Researcher: The target is human tyrosine-protein phosphatase non-receptor type 20 (PTPN20): IMQEFMALELKNLPGEFNSGNQPSNREKNRYRDILPYDSTRVPLGKSKDYINASYIRIVNCGEEYFYIATQGPLLSTIDDFWQMVLENNSNVIAMITREIEGGIIKCYHYWPISLKKPLELKHFRVFLENYQILQYFIIRMFQVVEKSTGTSHSVKQLQFTKWPDHGTPASADSFIKYIRYARKSHLTGPMVVHCSAGIGRTGVFLCVDVVFCAIVKNCSFNIMDIVAQMREQRSGMVQTKEQYHFCYDIVLEV

The starting nanobody is: QVQLVETGGGLVQPGGSLRLSCTASGFTFSSYRMNWVRQAPGKGLEWLSGISSSGGSTDYEDSVKGRFTISRDNAKNTLYLQMNSLQPDDTAVYFCAKEGSWTLDSYPDYFDSWGQGTQVTVSS

Predicted complex (target, then binder):
């Protein structure tokens, strides 16, 4: 396991970060050194505007699993985030962080605060229709209305709230249920998955989701291969050896 | 048929106590994790506490830790919630909820059965 992670760390991947490094886009990045590759970044609109987000396509046993891996939105990027979700027709957002962890802001509160007051965006209005606060995650149902057409889009956000400040969850069972519930909820477009930087916890989610889909279909899988595919499309996916080991730990629990 | 019946709600003064009971039938009660949840007026559903099938492990939402105690009596098919130091913000309908059976190829709702709920009102 550790030799596999070291091999992934030593692999020299070609790719460029020109869009994320442009001076006009610096304020759109939560972390200056965590950027999407130019070739796989998610463009916004006709002008292909910048957001710190990457398309991830993982192939296993002839099946393709499609995601958007992204950072936790900043105050200045909330409009861009919702535009990305809607332009890609995504109906599931998996959020694997609390807004504040250890006194540090990890992600801005990018959704409507209450059932009464919608979030007003430039082209959209986002309503919180209902929510359920469960032991390990929060389910939020949003209705997003496009102002120009009146067309409605339903989006389900699933926020995992029990990832520890240090290491990985002690209860693999809760995270497994979270991932499978997210997969059950998926109907259209890529799943949008984010944590703070969009590479660590996000990478674990993507890896384990693919593995469980493979197990259900009686298909083979290789965790090292899955992580390698992700890293070709967004740099540094599955950030630490503890996170990599956790991918194996979760699968062996099954 | 699975049935869960909550009792013990009522009107209580701030700082008071109530003990909720949930009688279960129609399934092997001792085989399932059980939970208490509540819904305040105009609010979403809120998980409060859970207890393992044997009763050996309990968990609590942070705002109720130290005030609420979950327990179960598997011989009587009954789940309990002892609520102490009640405050007006605890006013809600309280539900007993059975956690669903989970497998990799099954995607149940998080809770697969609920009681009718019992009203708890905390006012001076």
């Amino acid at each position: 396991i550790m030799q596999e992670f070291m091999a992934l760390e030593l692999k020299n991947l070609p790719g460029e970060f020109n869009s994320g490094n442009q001076p006009s886009n610096r304020e759109k990045n939560r972390y200056r050194d965590i950027l999407p590759y130019d070739s796989t970044r998610v463009p916004l609109g006709k002008s292909k505007d910048y957001i710190n987000a990457s398309y991830i396509r993982i192939v296993n046993c002839g099946e393709e699993y499609f995601y958007i891996a992204t950072q936790g939105p900043l105050l200045s990027t909330i409009d861009d985030f919702w535009q990305m979700v809607l332009e890609n027709n995504s109906n599931v957002i998996a959020m694997i962080t609390r807004e504040i962890e250890g006194g540090i802001i990890k992600c801005y509160h990018y959704w409507p605060i209450s059932l009464k007051k919608p979030l007003e965006l430039k082209h959209f209005r986002v309503f919180l229709e209902n929510y359920q606060i469960l032991q390990y995650f929060i389910i939020r149902m949003f209705q997003v209305v496009e102002k120009s057409t009146g067309t409605s889009h339903s989006v389900k956000q699933l926020q995992f709230t029990k990832w520890p400040d240090h290491g990985t969850p002690a209860s693999a069972d809760s995270f497994i249920k979270y991932i499978r519930y997210a997969r059950k909820s998926h109907l259209t477009g890529p799943m949008v998955v984010h944590c703070s930087a969009g590479i660590g916890r996000t990478g674990v989610f993507l890896c384990v989701d693919v593995v469980f889909c493979a197990i259900v279909k009686n298909c083979s899988f290789n965790i090292m291969d899955i992580v390698a595919q992700m890293r070709e499309q967004r740099s540094g996916m599955v950030q630490t050896k503890e996170q990599y080991h956790f991918c194996y730990d979760i699968v062996l629990e099954v | 048929q699975v049935q869960l019946v909550e009792t013990g709600g009522g009107l209580v003064q701030p700082g008071g106590s109530l003990r909720l009971s949930c009688t279960a039938s129609g399934f092997t009660f001792s085989s399932y994790r059980m939970n208490w949840v509540r819904q305040a007026p105009g609010k979403g559903l809120e998980w409060l506490s859970g207890i393992s099938s044997s009763g050996g492990s309990t968990d609590y939402e942070d705002s109720v830790k130290g005030r609420f105690t979950i327990s179960r009596d598997n011989a009587k098919n009954t789940l309990y919630l002892q609520m102490n130091s009640l405050q007006p913000d605890d006013t809600a309908v309280y539900f007993c909820a059975k956690e669903g059976s989970w497998t990799l190829d099954s995607y149940p709702d998080y809770f697969d059965s609920w009681g009718q709920g019992t009203q708890v009102t905390v006012s001076s």

Modeller: Every structure and binding outcome here comes from computation rather than experiment.

Researcher: Numbering sequentially along each chain, does Y107L reduce the binder's affinity?

Modeller: No, predicted affinity stays about the same. In the binder's CDR3 loop, tyrosine rests against target R180 and K184, with a backbone hydrogen bond to K184. Leucine lies against target R183 and K184 without that bond, and neighbouring residues both gain and lose contacts. The starting design remains the current lead.

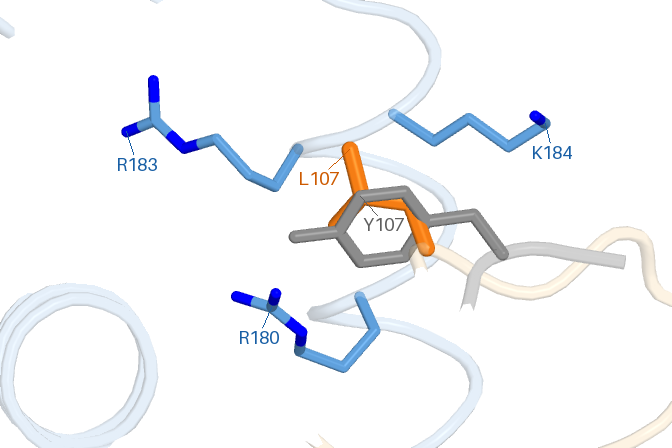
Y107L, with the old side chain in gray, the new one in orange, and target R180, R183 and K184 in blue. Each close-up shows one of several predicted models, with close polar atoms joined by dashes; the text follows the consensus of the predictions, so the two can differ.

Researcher: What is the impact of F95Y on binding strength?

Modeller: Predicted strength is essentially unaffected, so it is not kept. Neither ring at this framework position makes steady target contact. Elsewhere, binder Y107 gains contact with target Y181, while a hydrogen bond and a salt bridge to target K184 disappear.

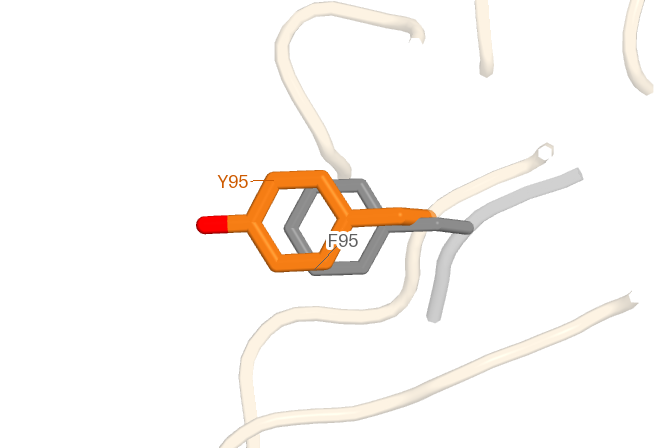
F95Y, with no target residue close enough to be drawn.

Researcher: What verdict would you give L104Q?

Modeller: Unfavourable; predicted binding falls sharply, and leucine stays. This CDR3 leucine nestles against target R180, F212, I215 and V254, and its backbone hydrogen-bonds to R180. With glutamine, the binder cannot be placed reliably. A polar amide probably suits this largely hydrophobic patch poorly.

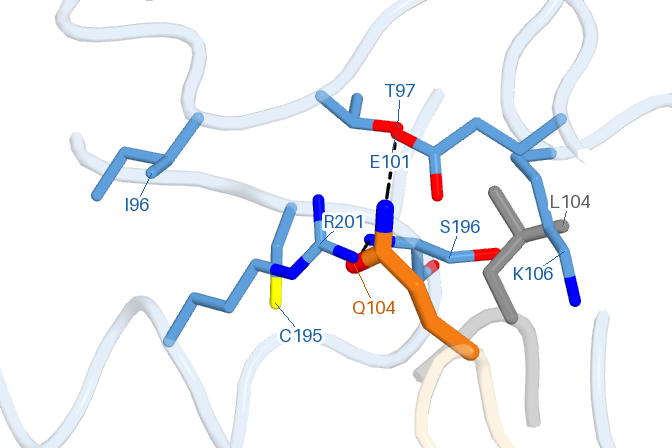
L104Q, with the old binder laid onto the new pose and target I96, T97, E101, K106, C195, S196 and R201 drawn.

Researcher: Does L45R make a better or a worse binder?

Modeller: A better one, as predicted, and it becomes the current lead. Both residues at this framework position form backbone-to-backbone hydrogen bonds with target strand residues Y131 and I133. Leucine's contact with target Q132 goes, while binder L104 gains one with target V216. These small shifts do not clearly explain the improvement.

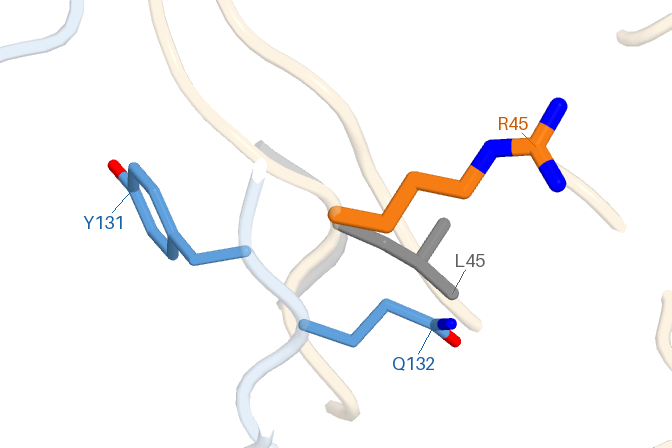
L45R beside target Y131 and Q132.

Researcher: Does S101R+D105Y reduce affinity?

Modeller: No, it raises predicted affinity, and both CDR3 substitutions join the current lead. Binder position 101 has no steady target contact before or after. At 105, aspartate and tyrosine both lean on target V216. An aromatic ring may suit that nonpolar side chain better than a carboxylate does, but neither substitution is tried alone, so the credit belongs to the pair.

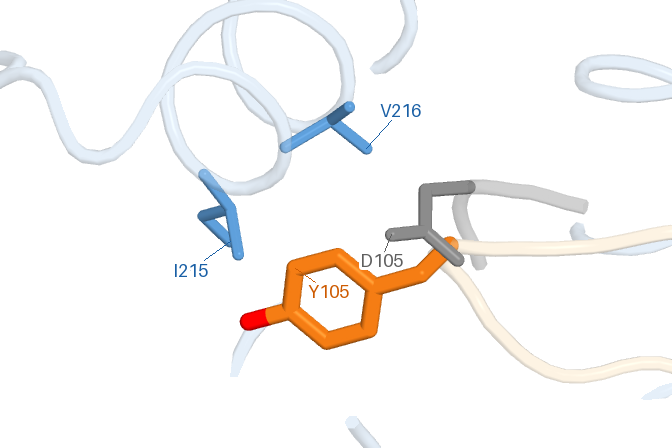
D105Y beside target I215 and V216.

Researcher: Identify the impact of T7S+K43E on binding strength.

Modeller: Modelled strength is about unchanged, and neither framework substitution is kept. Binder position 7 has no lasting contact either way. Lysine 43 only grazes target L115 and Y131, whereas glutamate hydrogen-bonds to Y131, and binder E46 comes against target I133.

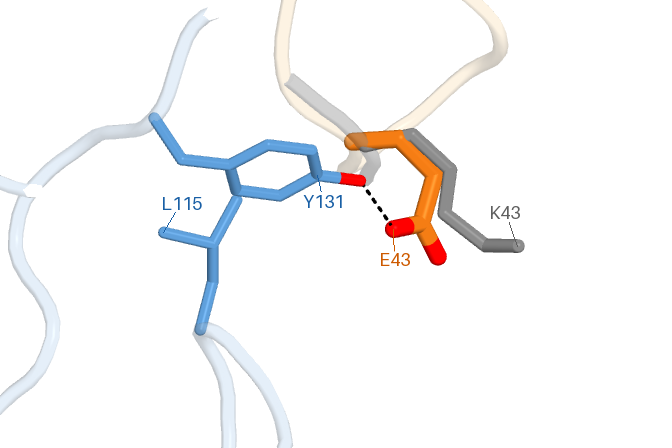
K43E, from T7S+K43E, beside target L115 and Y131.

Researcher: What is your verdict on K43E alone?

Modeller: Neutral; predicted binding is flat, and the current lead stands. The same contacts with target Y131 and I133 appear. Binder W102 trades target I176 for Y181, binder Y107 gains a hydrogen bond to target R180, and binder D109 loses its salt bridge. Glutamate's new bond may do little more than replace bonds to water.

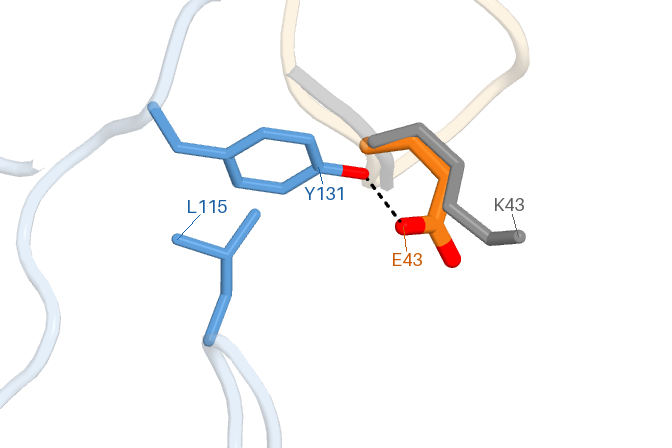
K43E alone, beside target L115 and Y131.

Researcher: Is the binder better or worse with A75V?

Modeller: Neither; it is predicted to stay comparable, so alanine remains. Neither side chain at this framework position steadily engages the target. Binder Y107 loses its packing against target R180, at no evident cost.

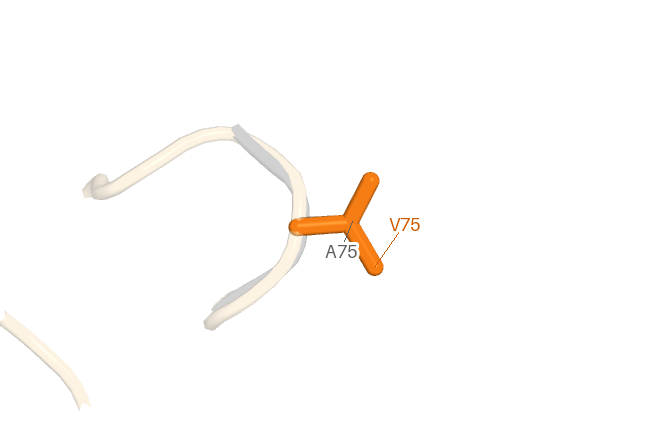
A75V, with no target residue near enough to be drawn.

Researcher: Does L104M reduce affinity?

Modeller: Yes, predicted affinity drops slightly, and leucine is retained. Methionine still reaches target F212, I215 and V254, but loses leucine's packing and backbone hydrogen bond with target R180. Binder W102 also loses contact with target K177. Set beside glutamine, this suggests that hydrophobicity matters most here, with leucine's branched shape fitting a little better.

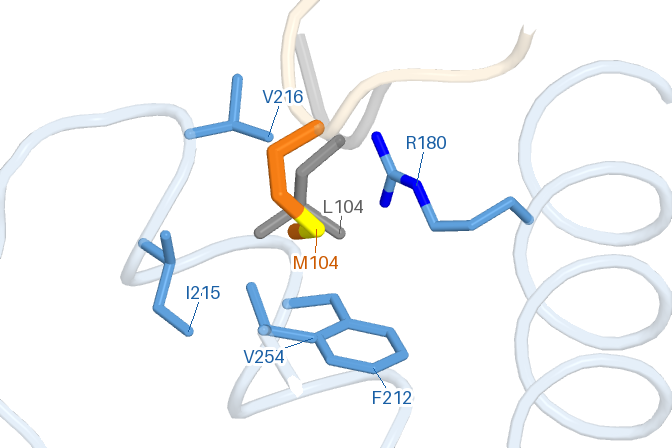
L104M among target R180, F212, I215, V216 and V254.

Researcher: What impact does Y107L have on the current lead?

Modeller: Predicted binding strength increases slightly, and the substitution is carried forward. Here tyrosine only lies against target R180 and K184. Leucine keeps both contacts, adds target Y181 and makes a backbone hydrogen bond to K184. The same substitution is neutral in the starting design, so its benefit seems to depend on the intervening substitutions, perhaps through how the loop sits.

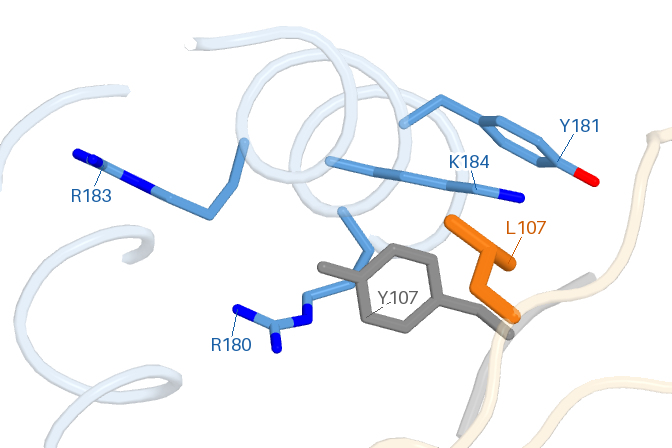
Y107L beside target R180, Y181, R183 and K184.

Researcher: What verdict does N35S+K43E get?

Modeller: Neutral; computed binding is level, and the pair is dropped. Binder position 35, in CDR1, makes no steady contact with either side chain. Glutamate 43 again bonds to target Y131. Binder E46 meets target I133 and the backbone of binder D109 bonds to target Y181, while binder L104 loses target I215.

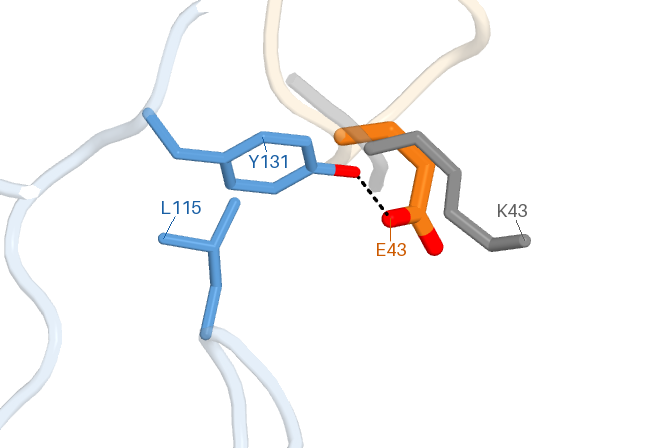
K43E, from N35S+K43E, beside target L115 and Y131.

Researcher: Does K43E+F95Y give a better or a worse binder?

Modeller: Neither; the prediction is comparable, and the current lead holds. Binder E43 and E46 pick up their familiar contacts with target Y131 and I133, while binder position 95 still has no stable partner on the target. Each substitution is neutral in its own earlier trial, and combining them reveals no benefit.

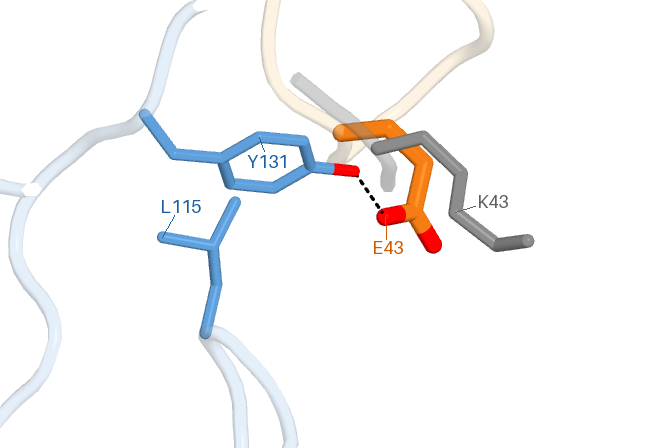
K43E, from K43E+F95Y, beside target L115 and Y131.

Researcher: Does K43E+Q82L+Q87K reduce affinity?

Modeller: No, expected affinity stays much as it is, and none is kept. Binder framework positions 82 and 87 lack steady target contacts before and after. The contacts with target Y131 and I133 return, while the salt bridge from binder D109 to target K184 is lost.

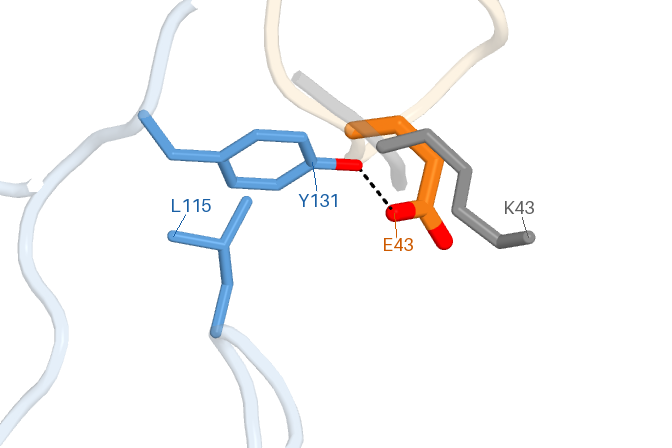
K43E, from K43E+Q82L+Q87K, beside target L115 and Y131.

Researcher: Identify the impact of S71A+S106D+D109E.

Modeller: Predicted binding strength is essentially unaffected, so the current lead stays. Binder positions 71, in the framework, and 106, in CDR3, make no steady contact either way. At CDR3 position 109, the longer glutamate preserves aspartate's charge and its salt bridge to target K184. Binder E46 gains target I133, and binder L104 loses target I215.

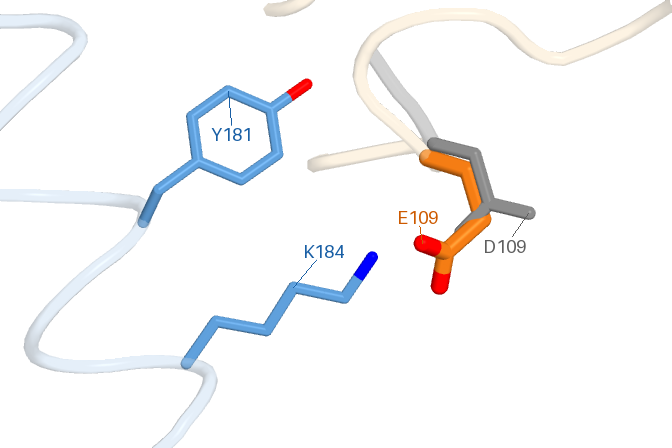
D109E beside target Y181 and K184.

Researcher: Which design is best overall?

Modeller: The one carrying L45R+S101R+D105Y+Y107L. It is predicted to bind far better than the start, with a confidently modelled interface. Its sequence is: QVQLVETGGGLVQPGGSLRLSCTASGFTFSSYRMNWVRQAPGKGREWLSGISSSGGSTDYEDSVKGRFTISRDNAKNTLYLQMNSLQPDDTAVYFCAKEGRWTLYSLPDYFDSWGQGTQVTVSS

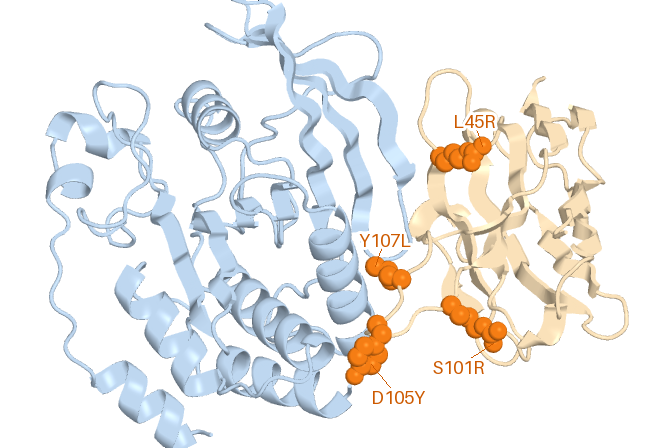
The final complex, with the target in pale blue, the binder in pale orange and the side chains that differ from the start as orange spheres.

Researcher: What does this target want from a binder?

Modeller: The predictions favour a hydrophobic CDR3 surface against the target's helices. The clearest preference is for leucine at binder position 104, against target R180, F212, I215, V216 and V254. Beside it, the best design places Y105 on target V216, supported only together with binder R101. In that setting, leucine is slightly preferred at 107, against target R180, Y181 and K184.

Binder aromatics W102, Y110 and F111 supply further packing, and acidic E99 and D109 pair with target K177 and K184. Of these binder residues only D109 is varied: glutamate appears tolerated, and the salt bridge disappears in several neutral trials.

The framework holds the target strand at Y131 and I133 through backbone hydrogen bonds from binder G44, R45 and W47, while binder R33 bonds to target Q135. Arginine is favoured over leucine at 45, for reasons the contacts leave unclear.

The predictions argue against polar glutamine at binder position 104 and, mildly, against methionine there. They show no reward for the extra hydrogen bond from K43E, or for the framework substitutions tried outside the interface.